# A nanobody against a Nocardioides single-stranded DNA-binding protein

An arginine on one strand of the target met all three CDRs of the starting nanobody, offering a charge to pair with and a long side chain to lean against. The target was a single-stranded DNA-binding protein from Nocardioides, possibly just one domain of it. All structures and outcomes here were computed, so they are plausible predictions that no experiment has checked.

Target: MRNEVVVEGTLARDPVERVLGSGEELWQLQVMVPRVSGPGADWIECSVREGRLRRTVARWSEGDLVRIEGHLRRRFFRTAGATRSVLEVNASAGRLVRRRADA

Starting nanobody, numbered sequentially rather than by an antibody scheme: EVQLVESGGGLVQAGGFLRLSCELRGSSFRTSIMAWFRQAPGKEREFVAGMDWEPFYAEFVKGRFTISRDNAKSTVYLQMSSLKPEDTAIYFCARSTVVDYLDDASYYKYWGRGTQVTVSS

The predicted pose of the binder on its target:
Amino acid sequence: MRNEVVVEGTLARDPVERVLGSGEELWQLQVMVPRVSGPGADWIECSVREGRLRRTVARWSEGDLVRIEGHLRRRFFRTAGATRSVLEVNASAGRLVRRRADA
Amino acid sequence: EVQLVESGGGLVQAGGFLRLSCELRGSSFRTSIMAWFRQAPGKEREFVAGMDWEPFYAEFVKGRFTISRDNAKSTVYLQMSSLKPEDTAIYFCARSTVVDYLDDASYYKYWGRGTQVTVSS
């Protein structure tokens, strides 16, 4: 069985600390990846649950170029009276490729 | 201390418009999930709209309300249009960091005092 993803792109906002209703902690990232062809970018949702990696991503900022490795998973949540889901990268590794340069 | 300051309520005719505002003080707005709930007399508090990275809405909204945020002012807005008498309620702003129960009031730890919206026929 194989489920492996590597994404590299710029952070659309500062990483944000969140919790689940169970109390489990995670950090959410939105990685903007330019499309290979055509205009625009994909906003790739990533979550970071592992403690060391959480501390790593906590130092990142909007506009930083980052690389995230992990696997795809469907995370379910309650909203608007229904159960919804999002496909996200569950991160196992990540690194800062380049800090955002001052404009 | 965390405070939520709502404004913008009032009395309007059916079909009218209102914009509600909620300023978050004493906590990081950028890390907050902000939501609007409402409570009509004799009813339980119900979810209306929320804002994390993207907006999310209760089904009854049907495009009539739009939620937005201004990070510089630490403020979330609820633009209400095509108002109906059944929209009459106290509207509450709420704040959470819990990501998997977005429409459940019990997971929002911080609440504003509410602002009354009354829609006359």
């Amino acid at each position: 069985m194989r489920n492996e993803v590597v994404v590299e792109g710029t952070l659309a906002r500062d990483p944000v600390e969140r919790v689940l209703g169970s109390g489990e902690e995670l950090w959410q990232l939105q990685v903007m990846v330019p499309r290979v062809s055509g205009p625009g970018a994909d906003w790739i949702e990533c979550s970071v649950r592992e403690g060391r990696l959480r501390r790593t991503v906590a130092r990142w900022s909007e506009g930083d170029l980052v690389r995230i490795e992990g696997h795809l998973r469907r995370r379910f949540f309650r909203t608007a009276g229904a159960t919804r889901s999002v496909l996200e990268v569950n991160a196992s590794a990540g690194r800062l490729v380049r800090r955002r340069a001052d404009a | 201390e965390v405070q939520l300051v709502e404004s913008g309520g009032g009395l309007v005719q059916a079909g009218g418009f209102l914009r509600l505002s909620c300023e978050l003080r004493g906590s990081s707005f950028r890390t907050s999930i902000m939501a609007w709930f409402r409570q009509a007399p004799g009813k339980e508090r119900e979810f209306v709209a929320g804002m994390d990275w993207e907006p999310f809405y209760a089904e009854f909204v049907k495009g009539r309300f739009t939620i937005s945020r201004d990070n510089a002012k630490s403020t979330v807005y609820l633009q209400m249009s095509s108002l109906k008498p059944e929209d009459t309620a106290i509207y509450f702003c709420a704040r959470s960091t819990v990501v998997d129960y977005l429409d459940d009031a019990s997971y929002y730890k911080y609440w504003g005092r509410g602002t009354q919206v009354t829609v006359s026929s």

That arginine was R18. Binder T31 hydrogen-bonded to it through the backbone, I33 and V99 lay against it, and D52 formed salt bridges with both it and target R13. CDR3 also made backbone hydrogen bonds to target V19 and R78. Each mutant was compared with the best design so far, called the working design.

## CDR3 and its neighbours

F56Y/D103R was predicted to weaken binding greatly, and the mutant could not be placed reliably. Binder F56 had only grazed target T79, while D103 had hydrogen-bonded to the backbone of target A80 and G81. Arginine cannot accept such bonds as aspartate does, but either mutation could have been responsible.

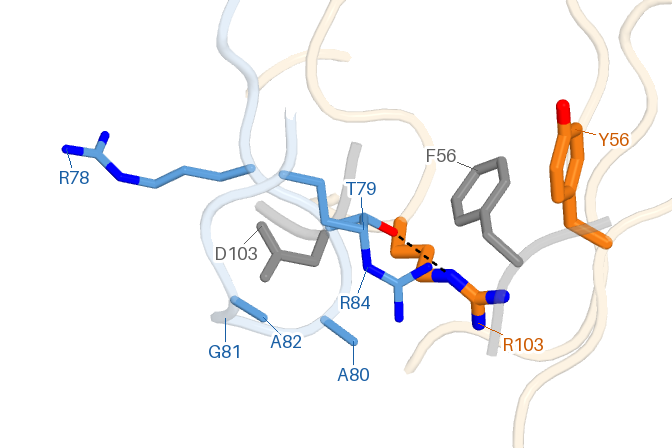
D103R and F56Y near target R78 to A82, with old side chains in gray, new ones in orange and target residues in blue. These views use one predicted model apiece and draw its polar contacts as dashes; some don't hold up in repeat predictions, and the text doesn't count them.

Y107L underperformed badly in silico. The CDR3 tyrosine had rested on target G21, and leucine gave no dependable pose. Glycine leaves its backbone exposed, and a flat ring may cover that surface better than a branched chain.

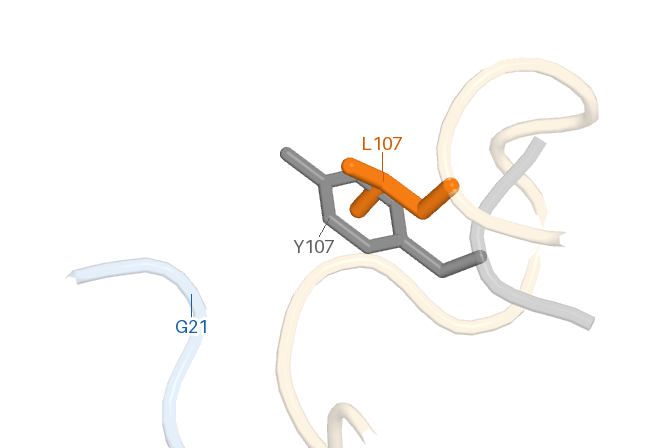
Y107L beside target G21.

With S32D, predicted binding was far weaker. This CDR1 serine had just brushed target R18, so an acid might have seemed attractive, yet no convincing complex emerged. So faint a contact does not explain the loss.

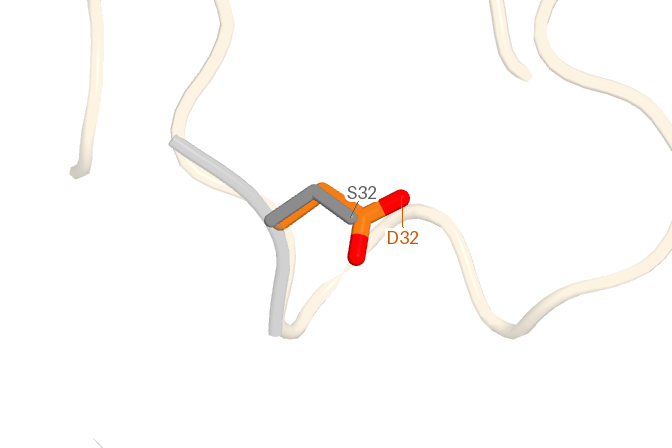
S32D laid onto the earlier design's pose, with no target residue close enough to draw.

F56L/Y101W was also predicted to weaken binding sharply, leaving the pose uncertain. Binder Y101 had sat against target G21 and R78, where tryptophan may have been too bulky, although the accompanying loss of the ring at 56 clouded that reading.

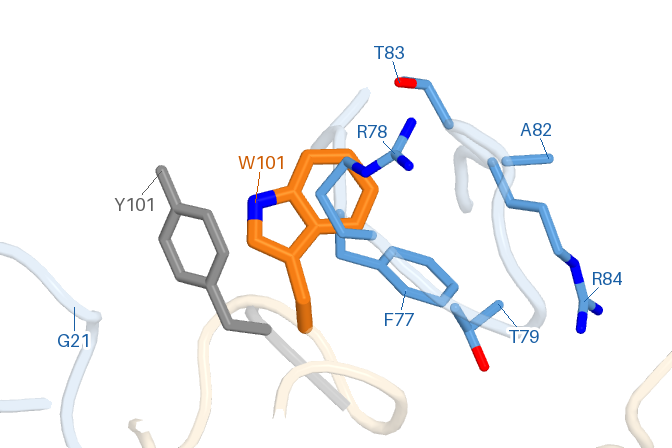
Y101W laid onto the earlier design's pose, near target G21, F77, R78 and T79.

V99Y fell far behind in silico, with no settled binding mode. The valine had touched target R18 while its backbone bonded to V19. A residue held by its main chain has little freedom to shift, so the large ring probably could not fit.

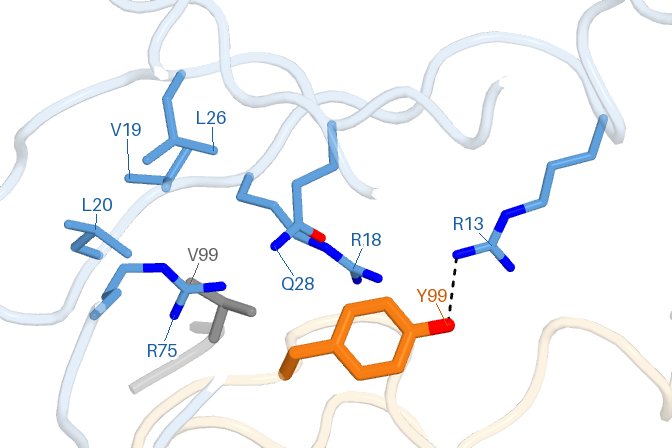
V99Y among target R18, V19, L20, L26, Q28 and R75.

For L102F, predicted binding was much weaker and the placement unreliable. The leucine had nestled against target F77 and T79 and shared a backbone hydrogen bond with R78. Phenylalanine kept the hydrophobic character, which suggests that shape was the difficulty.

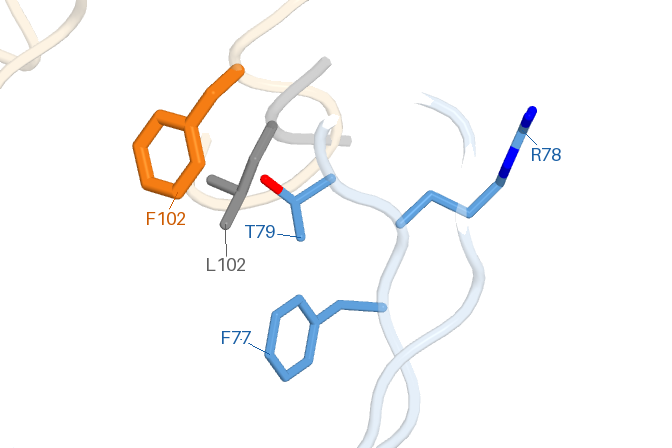
L102F beside target F77, R78 and T79.

## CDR1 and the body of CDR3

R30H/V99I was predicted to strengthen binding and became the working design. Binder I99 kept the contacts with target R18 and V19, and with one extra carbon also reached L20, L26, Q28 and R75. Binder R30 had skimmed target R13 and V16, and histidine lightly touched D14, P15 and R18 as well. Fuller packing at 99 and less positive charge near the target arginines could both have helped; their shares were not separated.

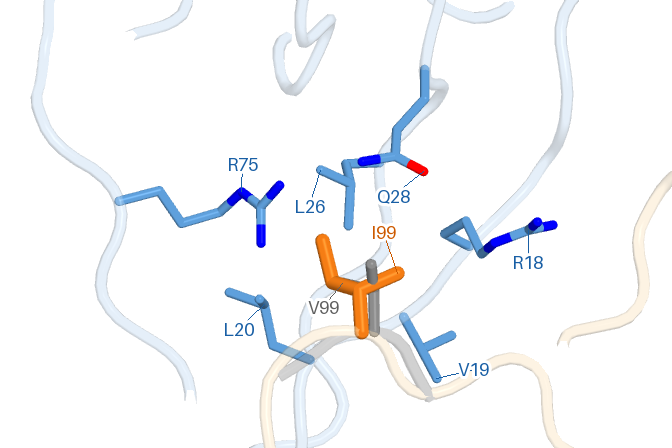
V99I with target R18, V19, L20, L26, Q28 and R75.

Y101H greatly underperformed the new working design in silico. Where tyrosine had lain firmly against target G21 and R78, histidine only grazed them. Binder F56 gained contact with target F77, but I99 lost Q28. The smaller, more polar ring apparently covered this spot too poorly.

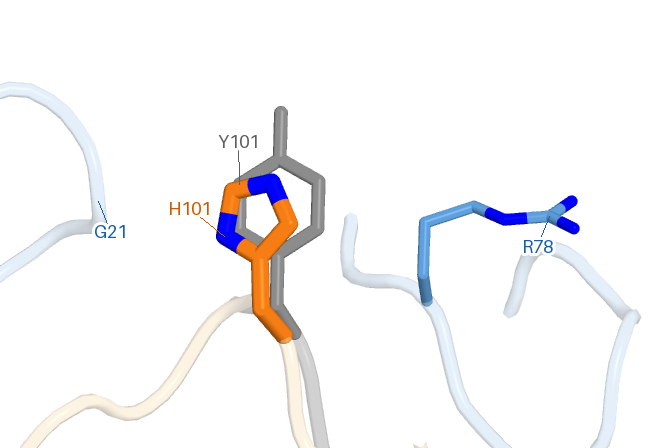
Y101H beside target G21 and R78.

S96T gave stronger predicted binding and was carried forward. Neither residue made a lasting contact with the target, so the interface offered no direct explanation. A β-branched side chain might steady the base of CDR3, but that is conjecture.

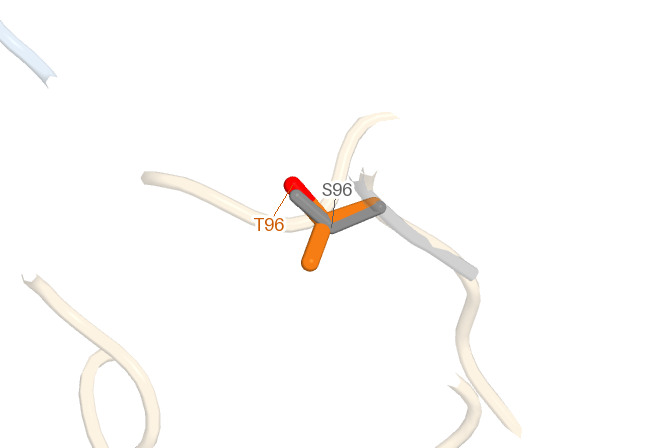
S96T, with no target residue close enough to draw.

I33V/L102P was predicted to weaken binding severely, and no trustworthy pose remained. Valine shortened the binder side chain that had leaned on target R18. Proline replaced the leucine against F77 and T79 and removed a backbone NH, potentially breaking the bond to R78. Either could have done the damage.

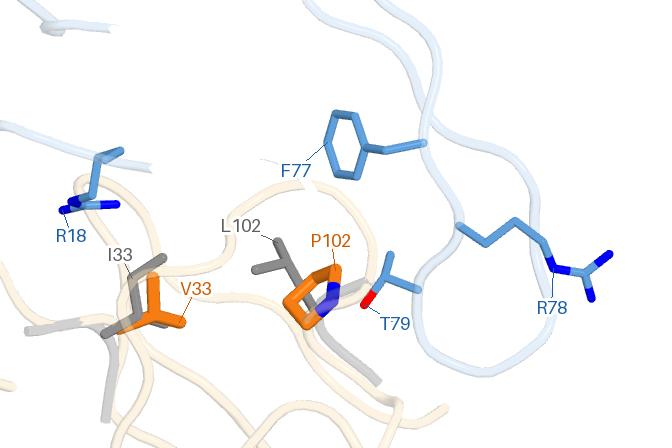
L102P and I33V with target R18, F77, R78 and T79.

## The CDR1 and CDR2 flank

S32A underperformed in silico, though less drastically than S32D had. Alanine brushed target R18 just as serine did, so the contacts left the loss unexplained. Since both replacements fared worse, the small hydroxyl may help shape CDR1.

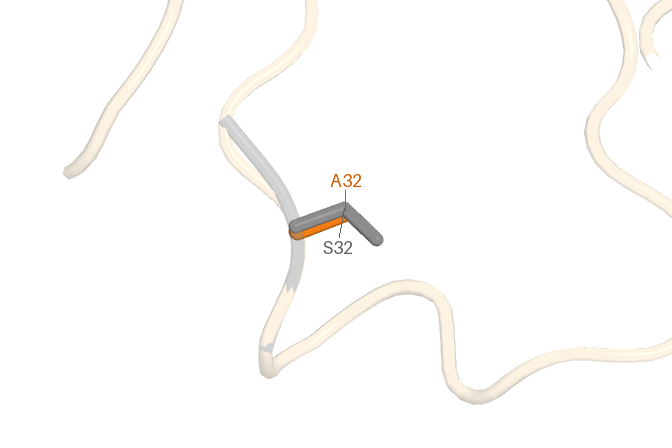
S32A, with no target residue near enough to be shown.

E54V left predicted binding about the same and was not kept. The CDR2 glutamate had lain against target W43, whereas valine made no steady contact. That interaction therefore seemed to contribute little.

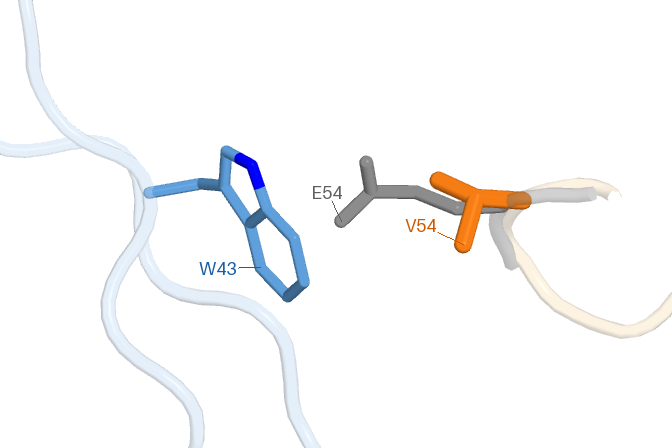
E54V beside target W43.

## The CDR3 aspartates and the R18 surface

D100N was predicted to weaken binding greatly, and the mutant found no reliable position. Binder D100 had touched target L20 and F77, hydrogen-bonded to the G21 backbone and paired its own backbone with R78. Asparagine is nearly the same size, so the negative charge or the second accepting oxygen probably mattered on this arginine-rich surface.

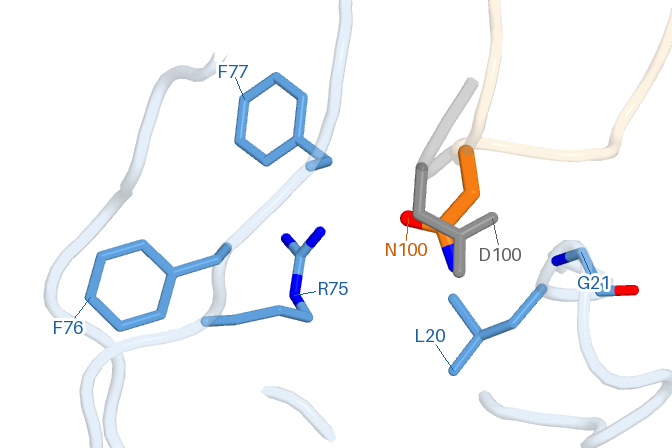
D100N among target L20, G21, R75, F76 and F77.

With I33Q, predicted binding was far weaker and the pose again uncertain. The isoleucine had rested against target R18. Arginine has a hydrocarbon stem as well as a charged tip, and a compact nonpolar partner may suit it better than a flexible amide.

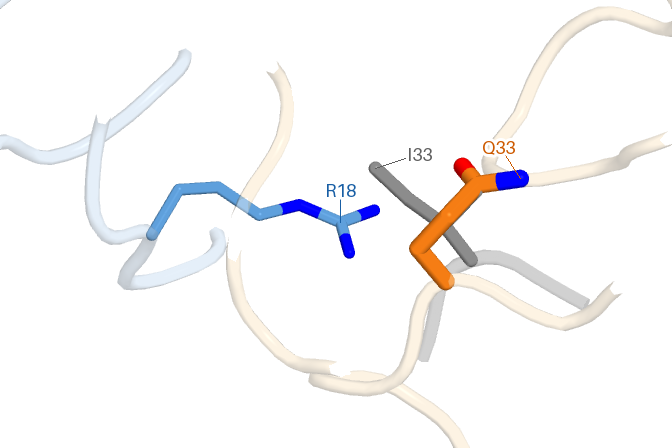
I33Q beside target R18.

I99V/D103V underperformed by a wide margin in silico. Binder V99 kept target R18 and V19 and made a backbone hydrogen bond to R75, but gave up the wider packing of isoleucine. V103 touched only T79, losing R78 and the bonds to A80 and G81. Two other hydrogen bonds disappeared: binder L102 to target R78, and one that H30 had by then formed to the target P15 backbone. The loosening was widespread and could not be assigned to one mutation.

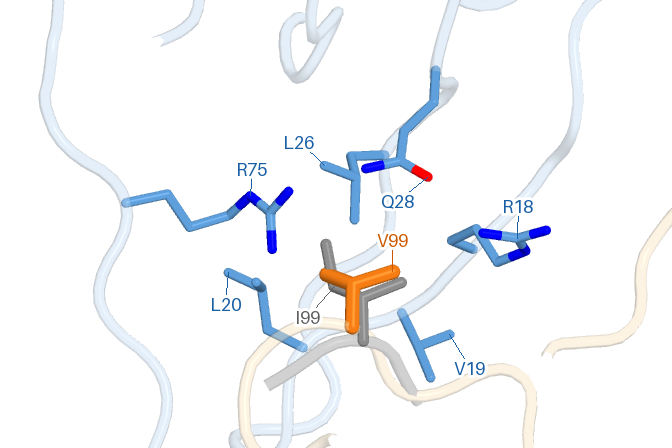
I99V with target R18, V19, L20, L26, Q28 and R75.

I33E/D103S was predicted to weaken binding substantially, with no credible placement. Glutamate put a charge where binder I33 had met target R18, and serine may have been too short to replace the bonds from D103 to target A80 and G81. Whatever attraction the new acid offered did not rescue the pair.

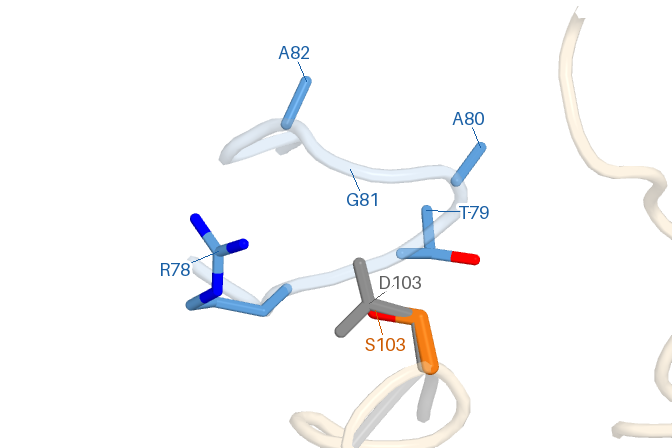
D103S laid onto the earlier design's pose, near target R78 to A82.

## What this target wants from a binder

The best design carried R30H, S96T and V99I. Its predicted binding was far stronger than that of the starting nanobody, although the modelled interface was only moderately confident.

Final nanobody: EVQLVESGGGLVQAGGFLRLSCELRGSSFHTSIMAWFRQAPGKEREFVAGMDWEPFYAEFVKGRFTISRDNAKSTVYLQMSSLKPEDTAIYFCARTTVIDYLDDASYYKYWGRGTQVTVSS

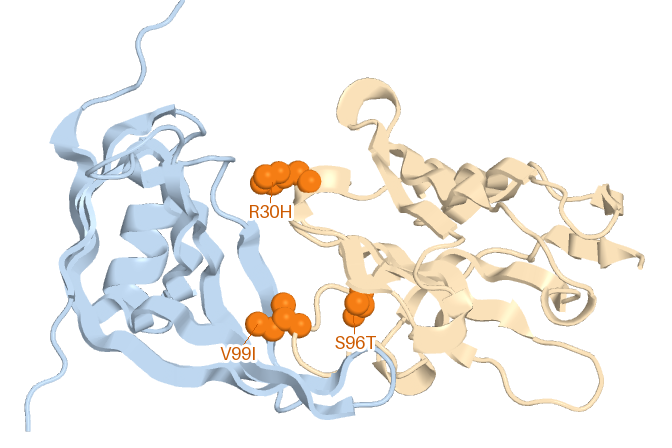
The final complex, with the target in pale blue, the binder in pale orange and side chains changed from the start as orange spheres.

The predictions favored a CDR3 held by backbone hydrogen bonds, from binder T97 and I99 to target V19 and from D100 and L102 to target R78. Along it, they favored aspartate at 100, leucine at 102, tyrosines at 101 and 107 over target G21, and threonine at 96. Isoleucine at 99 and aspartate at 103 fitted well, although neither was introduced or replaced alone.

Around target R13 and R18, the favored design had a nonpolar I33, a small polar S32, and H30, introduced alongside I99, bonding to the backbone of target D14 and P15. The salt bridges of binder D52 and the contacts of W53 with target A12, R13, Q30 and W43 persisted but were never probed, nor was the like charge of binder R69 near target R13.

The predictions argued against aromatic bulk at 99 or 102, a smaller ring at 101, neutralizing D100, and polar residues at 33. Despite the target's arginines, neither mutant that added an acid was favored.